Side-chain swaps in a minibinder against a putative pterin-4-alpha-carbinolamine dehydratase

Our target is a small protein annotated as a putative pterin-4-alpha-carbinolamine dehydratase. The site we are looking at is a face of beta strands, together with the neighbouring loops and the edge of a helix. It offers a mixture of hydrophobic, polar and charged side chains.

Here is the target sequence: MVKNQNFHKRKCSPCSGNTPKLNKEEVLKNINSLDNWAINDNNEMIFKKFKFKNFNLSINFVNKVGELAELEGHHPDISFGYGYCMIFIHTHAIKGLSLNDFILASKIDKIS

And here is the starting design, a helical minibinder of 89 residues: RREPSALERTKDLYFSVDVEGLSERELIDDFRVYMEIGLRQGRAENQRRFLAAAREYAESSPAYRAIADRPEYRGLMEALDAKIEELSR

The two are predicted to dock like this:
């Protein structure tokens, strides 16, 4: 089993352009602790597809993610349709990934 | 051991799933997701590689072949082919 980072228990911190981005080794460690999240080829974004039976369940999930994002002060890009929702998380200020990205991803997994 | 690349990890997550039994709607939605993932790769070459892999995956799939002529899916495949050509310049 991949080492558990307990991200869902942590709290997002404000980021600035001076926040250090995670290196490749740290990104791999953190992504392996999440449930089926993927990363894009330049290590700037993590993402996951969520599947639902209908549009109402998809949009309800989107609203819950939005509420969580506001509470954490860290916001994903969201694309959704009838039976699915794609969540894309990155840290714009650093053109890369920070711990906040993994904290948010872990909390999003707890919604569903 | 050897960690998969970001692109390999994504392919393993999205192209190893059994799509037999999915509805036409689910198949089309999944294909739209493949296109969105591909366009969010940071490098154009990897956008092209992922889109090409999605095309090959669909061509090898009996479920996707069964909907090949459906207008919505044909439109997505045409858009995918156009983007691959653009990225090949």
């Amino acid at each position: 089993m991949v080492k558990n980072q307990n991200f869902h228990k942590r709290k997002c911190s404000p980021c600035s352009g001076n926040t250090p981005k995670l290196n490749k080794e740290e990104v791999l460690k953190n992504i392996n602790s999440l449930d089926n999240w993927a990363i894009n080829d330049n290590n700037e974004m993590i993402f996951k597809k969520f599947k639902f039976k209908n549009f109402n369940l998809s949009i309800n999930f989107v609203n819950k993610v939005g509420e969580l994002a506001e509470l954490e002060g860290h916001h994903p890009d969201i694309s959704f349709g009838y039976g699915y929702c794609m969540i894309f998380i990155h840290t714009h200020a650093i053109k890369g990934l920070s711990l906040n990205d993994f904290i948010l991803a872990s909390k999003i997994d707890k919604i569903s | 051991r050897r960690e998969p690349s970001a692109l390999e990890r994504t392919k393993d997550l999205y192209f190893s799933v059994d799509v037999e039994g999915l509805s036409e709607r689910e198949l089309i939605d999944d294909f739209r997701v493949y296109m969105e993932i591909g366009l969010r790769q940071g490098r154009a070459e990897n956008q092209r590689r992922f889109l090409a892999a999605a095309r090959e995956y669909a061509e090898s799939s009996p479920a996707y072949r069964a909907i090949a002529d459906r207008p919505e899916y044909r439109g997505l495949m045409e858009a995918l082919d156009a983007k691959i050509e653009e990225l090949s310049r």

The binder meets the site mainly through its first two helices and the loop after the second. We take one swap at a time and compare each variant with the best design so far, which we call the reference. All the structures and effects come from computation, and none from experiment.

1. We begin with Glu36→Gly, in the binder's second helix. Carrying this swap, the binder is predicted to be greatly impaired in binding relative to the reference. Glu36 makes a hydrogen bond to the target's Ser79 and rests against its Phe88. Glycine has no side chain to do either job, and the salt bridge from binder Arg40 to target Asp77 disappears too. Glycine also tends to destabilize helices, which may add to the cost. We keep the glutamate.

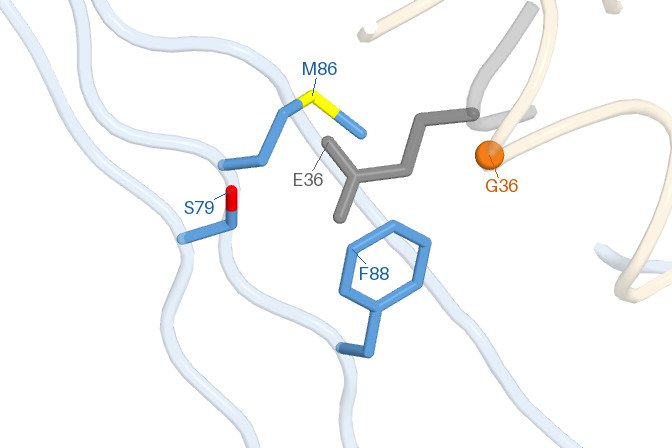
Glu36→Gly is shown beside target Ser79, Met86 and Phe88, with the old side chain in gray, the new residue in orange and the target's residues in blue. Throughout, dashed lines are the polar contacts of just the one model drawn; the discussion ignores those that don't recur across predictions.

2. Now take Ala6→Pro, near the start of the first helix. All told, this variant is predicted to bind the target more strongly. Alanine touches the target's Ile39, while proline touches both Ile39 and Asp41, and binder Arg43 gains a salt bridge to that same aspartate. Proline is often comfortable in a helix's first turn, so its ring plausibly adds contact without upsetting the fold. This variant becomes the reference, and Pro6 is carried forward.

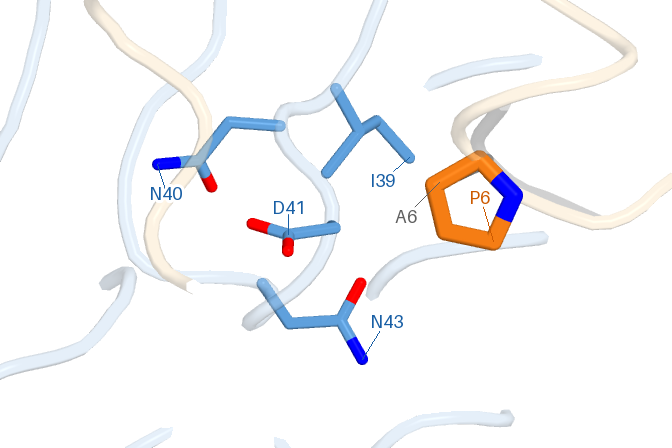
Ala6→Pro is shown with target Ile39, Asn40, Asp41 and Asn43.

3. Next comes Gly38→Val, in the second helix. Should the binder carry this swap, its affinity is expected to fall. Neither residue makes lasting contact with the target, yet the first helix suffers: binder Pro6, Arg9 and Leu13 lose their contacts with target Asp41, Asn32 and Asn36, respectively. One reading is that the bulkier valine shifts how the binder's helices sit together. Glycine stays.

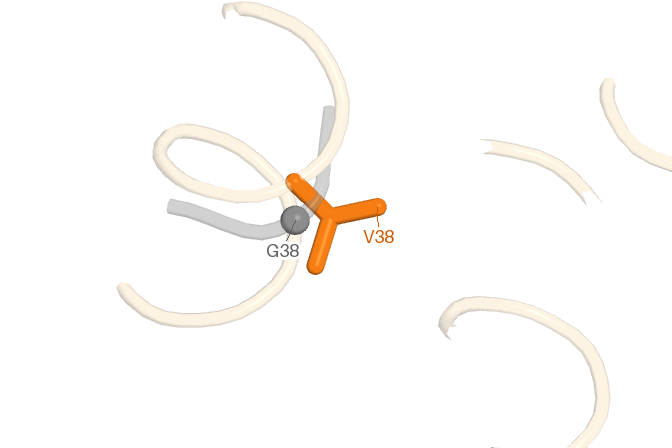
Gly38→Val is shown, with no target residue near enough to draw.

4. In the same helix, consider Val33→Arg. Provided this arginine is present, the binder's modelled hold on the target loosens sharply. Valine nestles among the target's Lys49, Tyr84 and Met86, on the strand face. With arginine, the binder cannot be placed reliably, so we have no new contacts to read. A long, positive side chain probably fits poorly in a snug, largely nonpolar spot beside a lysine. The reference stands.

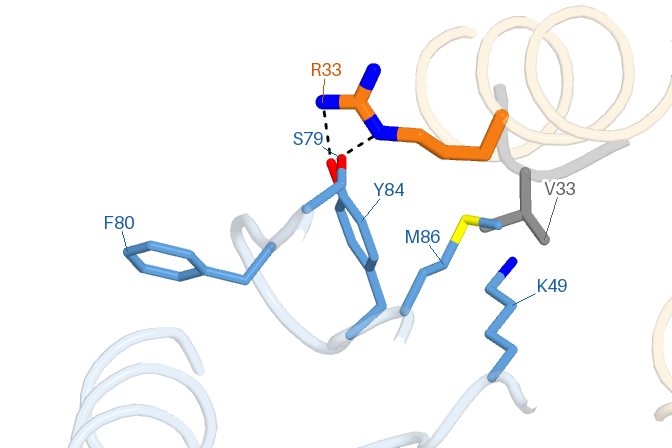
Val33→Arg is shown among target residues including Lys49, Tyr84 and Met86.

5. One helical turn along, we have Ile37→Glu. As a result of this swap, predicted affinity decreases steeply. Isoleucine lies against the target's Phe47 and Met86, both hydrophobic. The variant's position on the target is uncertain, but burying a carboxylate there would mean stripping away its water with little in return, and that is the likely trouble. We keep isoleucine.

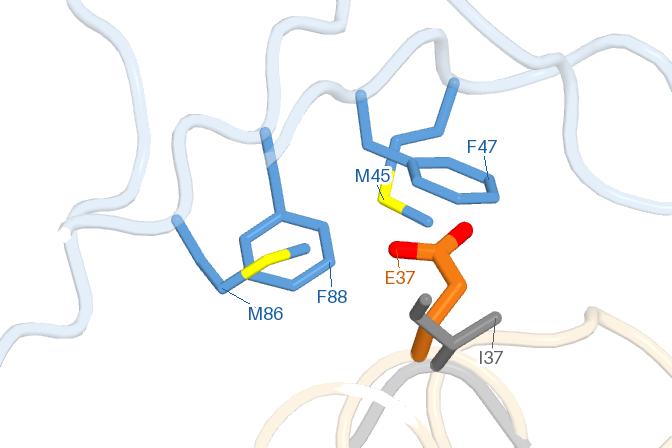
Ile37→Glu is shown with the variant laid onto the reference's pose, beside target Met45, Phe47, Met86 and Phe88.

6. Back in the first helix, we try Tyr14→Leu. What this swap does, basically, is reduce predicted binding by a wide margin. Tyrosine leans on the target's Lys49 and forms a hydrogen bond to its backbone. Leucine, shorter and without a hydroxyl, keeps no regular contact. Binder Asp30 does pick up a salt bridge to target Lys51, but apparently that cannot replace the tyrosine's reach and hydrogen bond. Tyrosine stays.

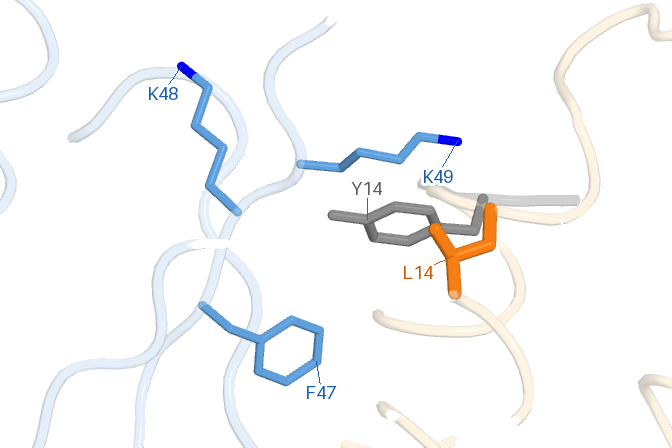
Tyr14→Leu is shown beside target Phe47, Lys48 and Lys49.

7. Gly42→Tyr takes us to the loop after the second helix. Carrying it, the binder has weaker computed binding than the reference. Glycine uses its backbone to hydrogen-bond to target Asp41. Tyrosine instead bonds to the backbone of target Ile39 and lies against Asn40 and Asp41. Elsewhere, binder Thr10, Asp30 and Gln41 gain interactions with target Ala38, Lys51 and Asn40, respectively. But binder Pro6 leaves target Asp41, and binder Arg40 loses both its backbone hydrogen bond to target Asn40 and its contact with Met45. The large ring seems to rearrange the interface at a net cost, so we keep glycine.

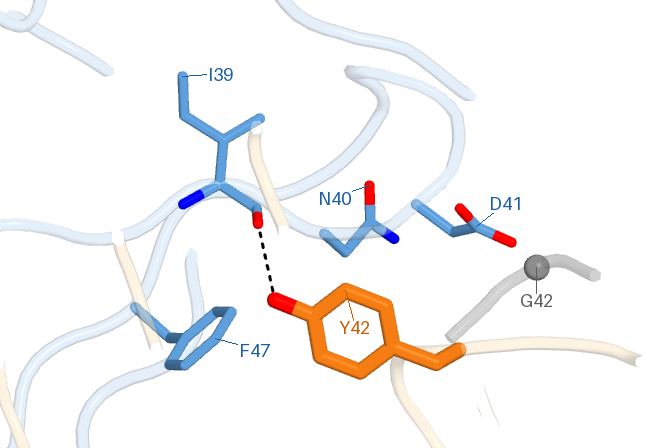
Gly42→Tyr is shown with the old binder laid onto the new pose, beside target Ile39, Asn40, Asp41 and Phe47.

8. Let's turn to Leu13→Lys, in the first helix. All told, the lysine variant is predicted to bind far more weakly. Leucine covers Asn36 and Ala38 in a target loop. Lysine still touches Asn36, and even forms a hydrogen bond to it, but gives up Ala38, while binder Tyr14 loses its bond to the backbone of target Lys49. A polar contact appears to be a poor trade for leucine's nonpolar fit, and the swap is dropped.

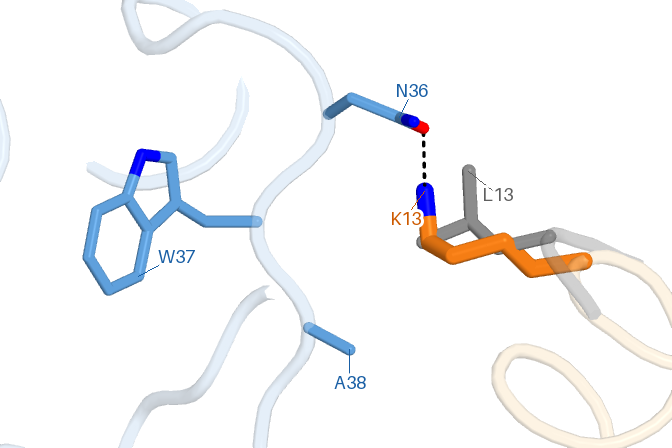
Leu13→Lys is shown with target Asn36, Trp37 and Ala38.

9. At the same position, we have Leu13→Val. Should the binder carry valine here, its predicted affinity falls a long way. Valine holds neither of leucine's contacts with target Asn36 and Ala38, and the salt bridge from binder Arg43 to target Asp41 goes as well. Lysine is long but charged, and valine is nonpolar but short, so together they suggest that this position needs both reach and hydrophobic bulk. Leucine stays.

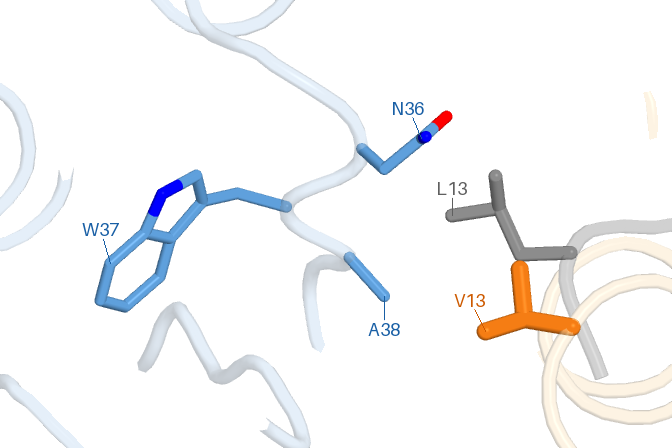
Leu13→Val is shown with target Asn36, Trp37 and Ala38.

10. Leu22→Lys sits in the loop between the first two helices. With this swap present, the binder's hold is expected to loosen greatly. Leucine only grazes the target's Lys51, and the new lysine finds no stable partner. Farther away, binder Pro6, Arg9 and Leu13 let go of target Ile39, Asn32 and Asn36, respectively. Leucine's own contact hardly explains so large an effect; it may instead help position the helices. We keep it.

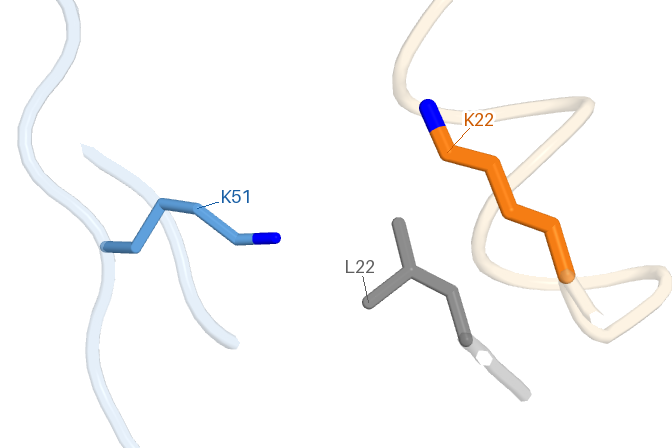
Leu22→Lys is shown near target Lys51.

11. We return to the second helix for Glu36→Thr. As a result of this swap, computed affinity decreases. Threonine keeps the contact with target Phe88 but lacks the hydrogen bond to Ser79, presumably because it is too short. The penalty is smaller than with glycine, which loses both, suggesting that the packing and the hydrogen bond each contribute. Glutamate stays.

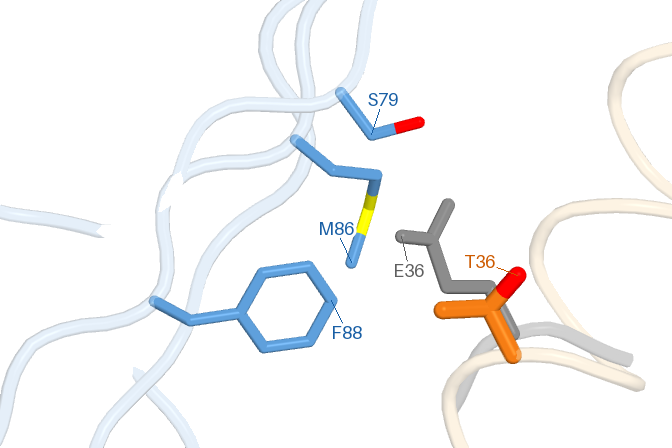
Glu36→Thr is shown beside target Ser79, Met86 and Phe88.

12. Now consider Lys11→Ile, in the first helix. Basically, this swap reduces predicted binding. Neither side chain consistently touches the target, so direct contact gives us no explanation. We do see binder Pro6 part from target Ile39, and binder Leu13 from target Ala38, which may mean that the helix sits differently. The reference is unchanged.

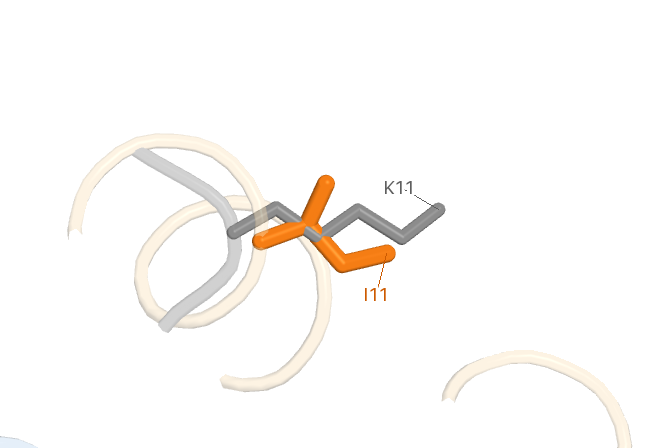
Lys11→Ile is shown, with no target residue near enough to draw.

13. Leu22→Pro brings us back to the connecting loop. Carrying proline here, the binder is predicted to bind much less well than the reference. Leucine's contact with target Lys51 is marginal, yet the variant yields no dependable bound arrangement. Proline may restrict the loop's backbone, but since lysine is also costly here, the simpler inference is that leucine supports the binder's own shape. We retain it.

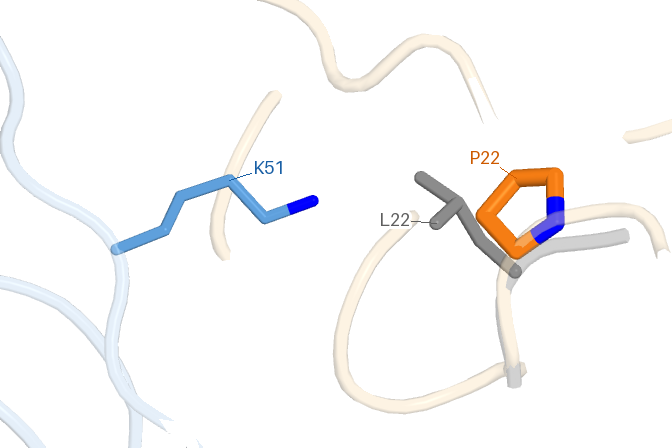
Leu22→Pro is shown with the variant laid onto the reference's pose, near target Lys51.

14. Next is Thr10→Asn, in the first helix. All told, this variant is expected to bind the target much more weakly. Threonine sits against the target's Phe47, the same ring that binder Ile37 touches. The variant's placement is too uncertain for us to describe its contacts. Asparagine is similar in size but more polar, and lacks threonine's methyl group, so it probably suits that aromatic surface less well. Threonine stays.

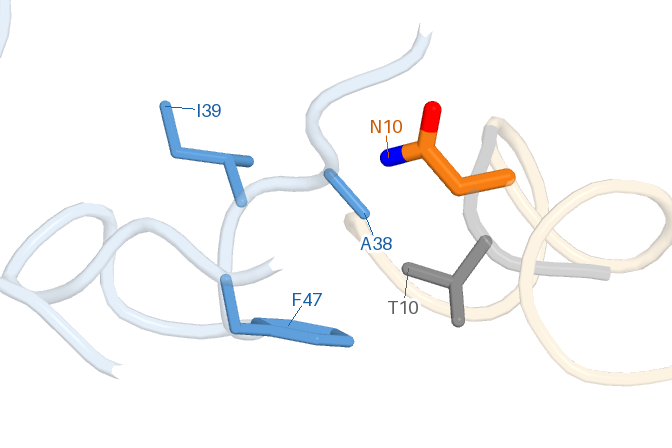
Thr10→Asn is shown with target Ala38, Ile39 and Phe47.

15. In the second helix, we try Asp30→His. Should the binder carry this histidine, its modelled affinity drops sharply. Aspartate forms a salt bridge with target Lys49, whereas histidine, usually neutral, offers only a hydrogen bond. Binder Tyr14 also loses its bond to that lysine's backbone, and binder Leu13 comes away from target Asn36 and Ala38. The charge pair may therefore help seat both helices, and we keep the aspartate.

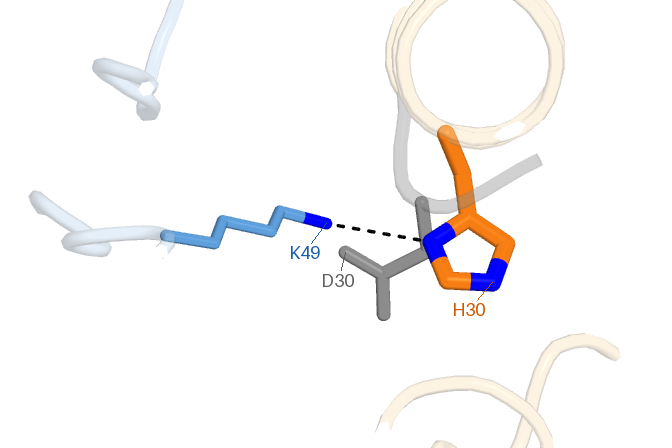
Asp30→His is shown beside target Lys49.

16. Next door, we have Asp29→Asn. Provided this asparagine is present, the binder's hold is predicted to tighten. Both residues rest against target Tyr84, but asparagine adds a hydrogen bond to the backbone of target Tyr82. Its amide can donate to a backbone carbonyl, as a charged aspartate cannot, which plausibly explains the gain. Meanwhile, binder Glu26 comes to lie against target Lys51, and binder Arg43 loses its salt bridge to target Asp41. This variant becomes the reference.

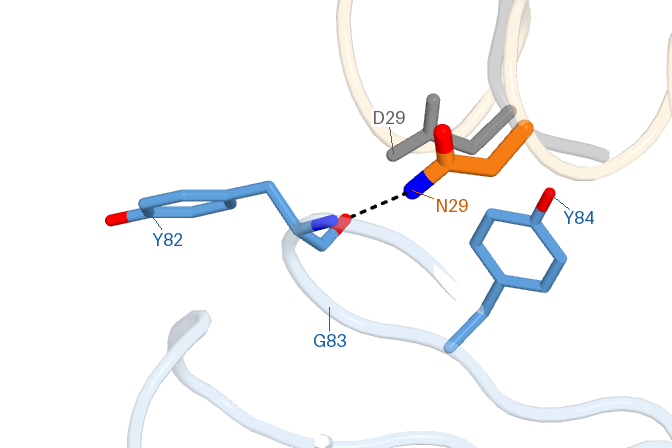
Asp29→Asn is shown with target Tyr82, Gly83 and Tyr84.

The best design overall thus carries Ala6→Pro and Asp29→Asn. Its interface is confidently modelled, and it is predicted to bind far better than the starting design.

Here is its sequence: RREPSPLERTKDLYFSVDVEGLSERELINDFRVYMEIGLRQGRAENQRRFLAAAREYAESSPAYRAIADRPEYRGLMEALDAKIEELSR

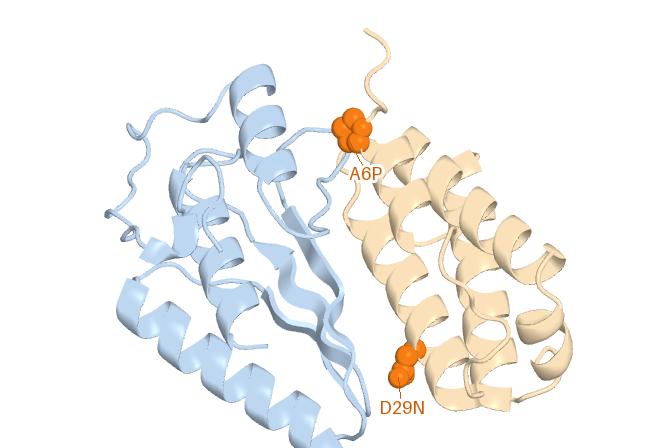
The whole final complex is shown with the target in pale blue, the binder in pale orange, and the side chains from Ala6→Pro and Asp29→Asn as orange spheres.

So what does this target want from a binder? At the centre, the predictions favor compact, uncharged side chains with nonpolar surface: binder Thr10, Val33 and Ile37, over the patch formed by target Phe47, Tyr84 and Met86. Along the target's neighbouring loop, they favor leucine's reach at binder position 13 and proline's ring at position 6.

Around that centre, they favor polar groups matched in length and charge. Binder Tyr14 and Asp30 hold target Lys49, binder Glu36 reaches target Ser79, and a neutral amide at binder position 29 meets the backbone of target Tyr82. Binder Arg40 pairs with target Asp77, and the loop that follows it clasps target Asp41, although of those binder residues only Gly42 is tested here.

Finally, the predictions argue against putting charge or extra polarity on the hydrophobic patch, shortening side chains that have to reach the target, removing the charge of binder Asp30, or adding bulk at binder Gly38 and Gly42. They also favor keeping binder Lys11 and Leu22, which make little or no contact themselves but may hold the contacting residues in place.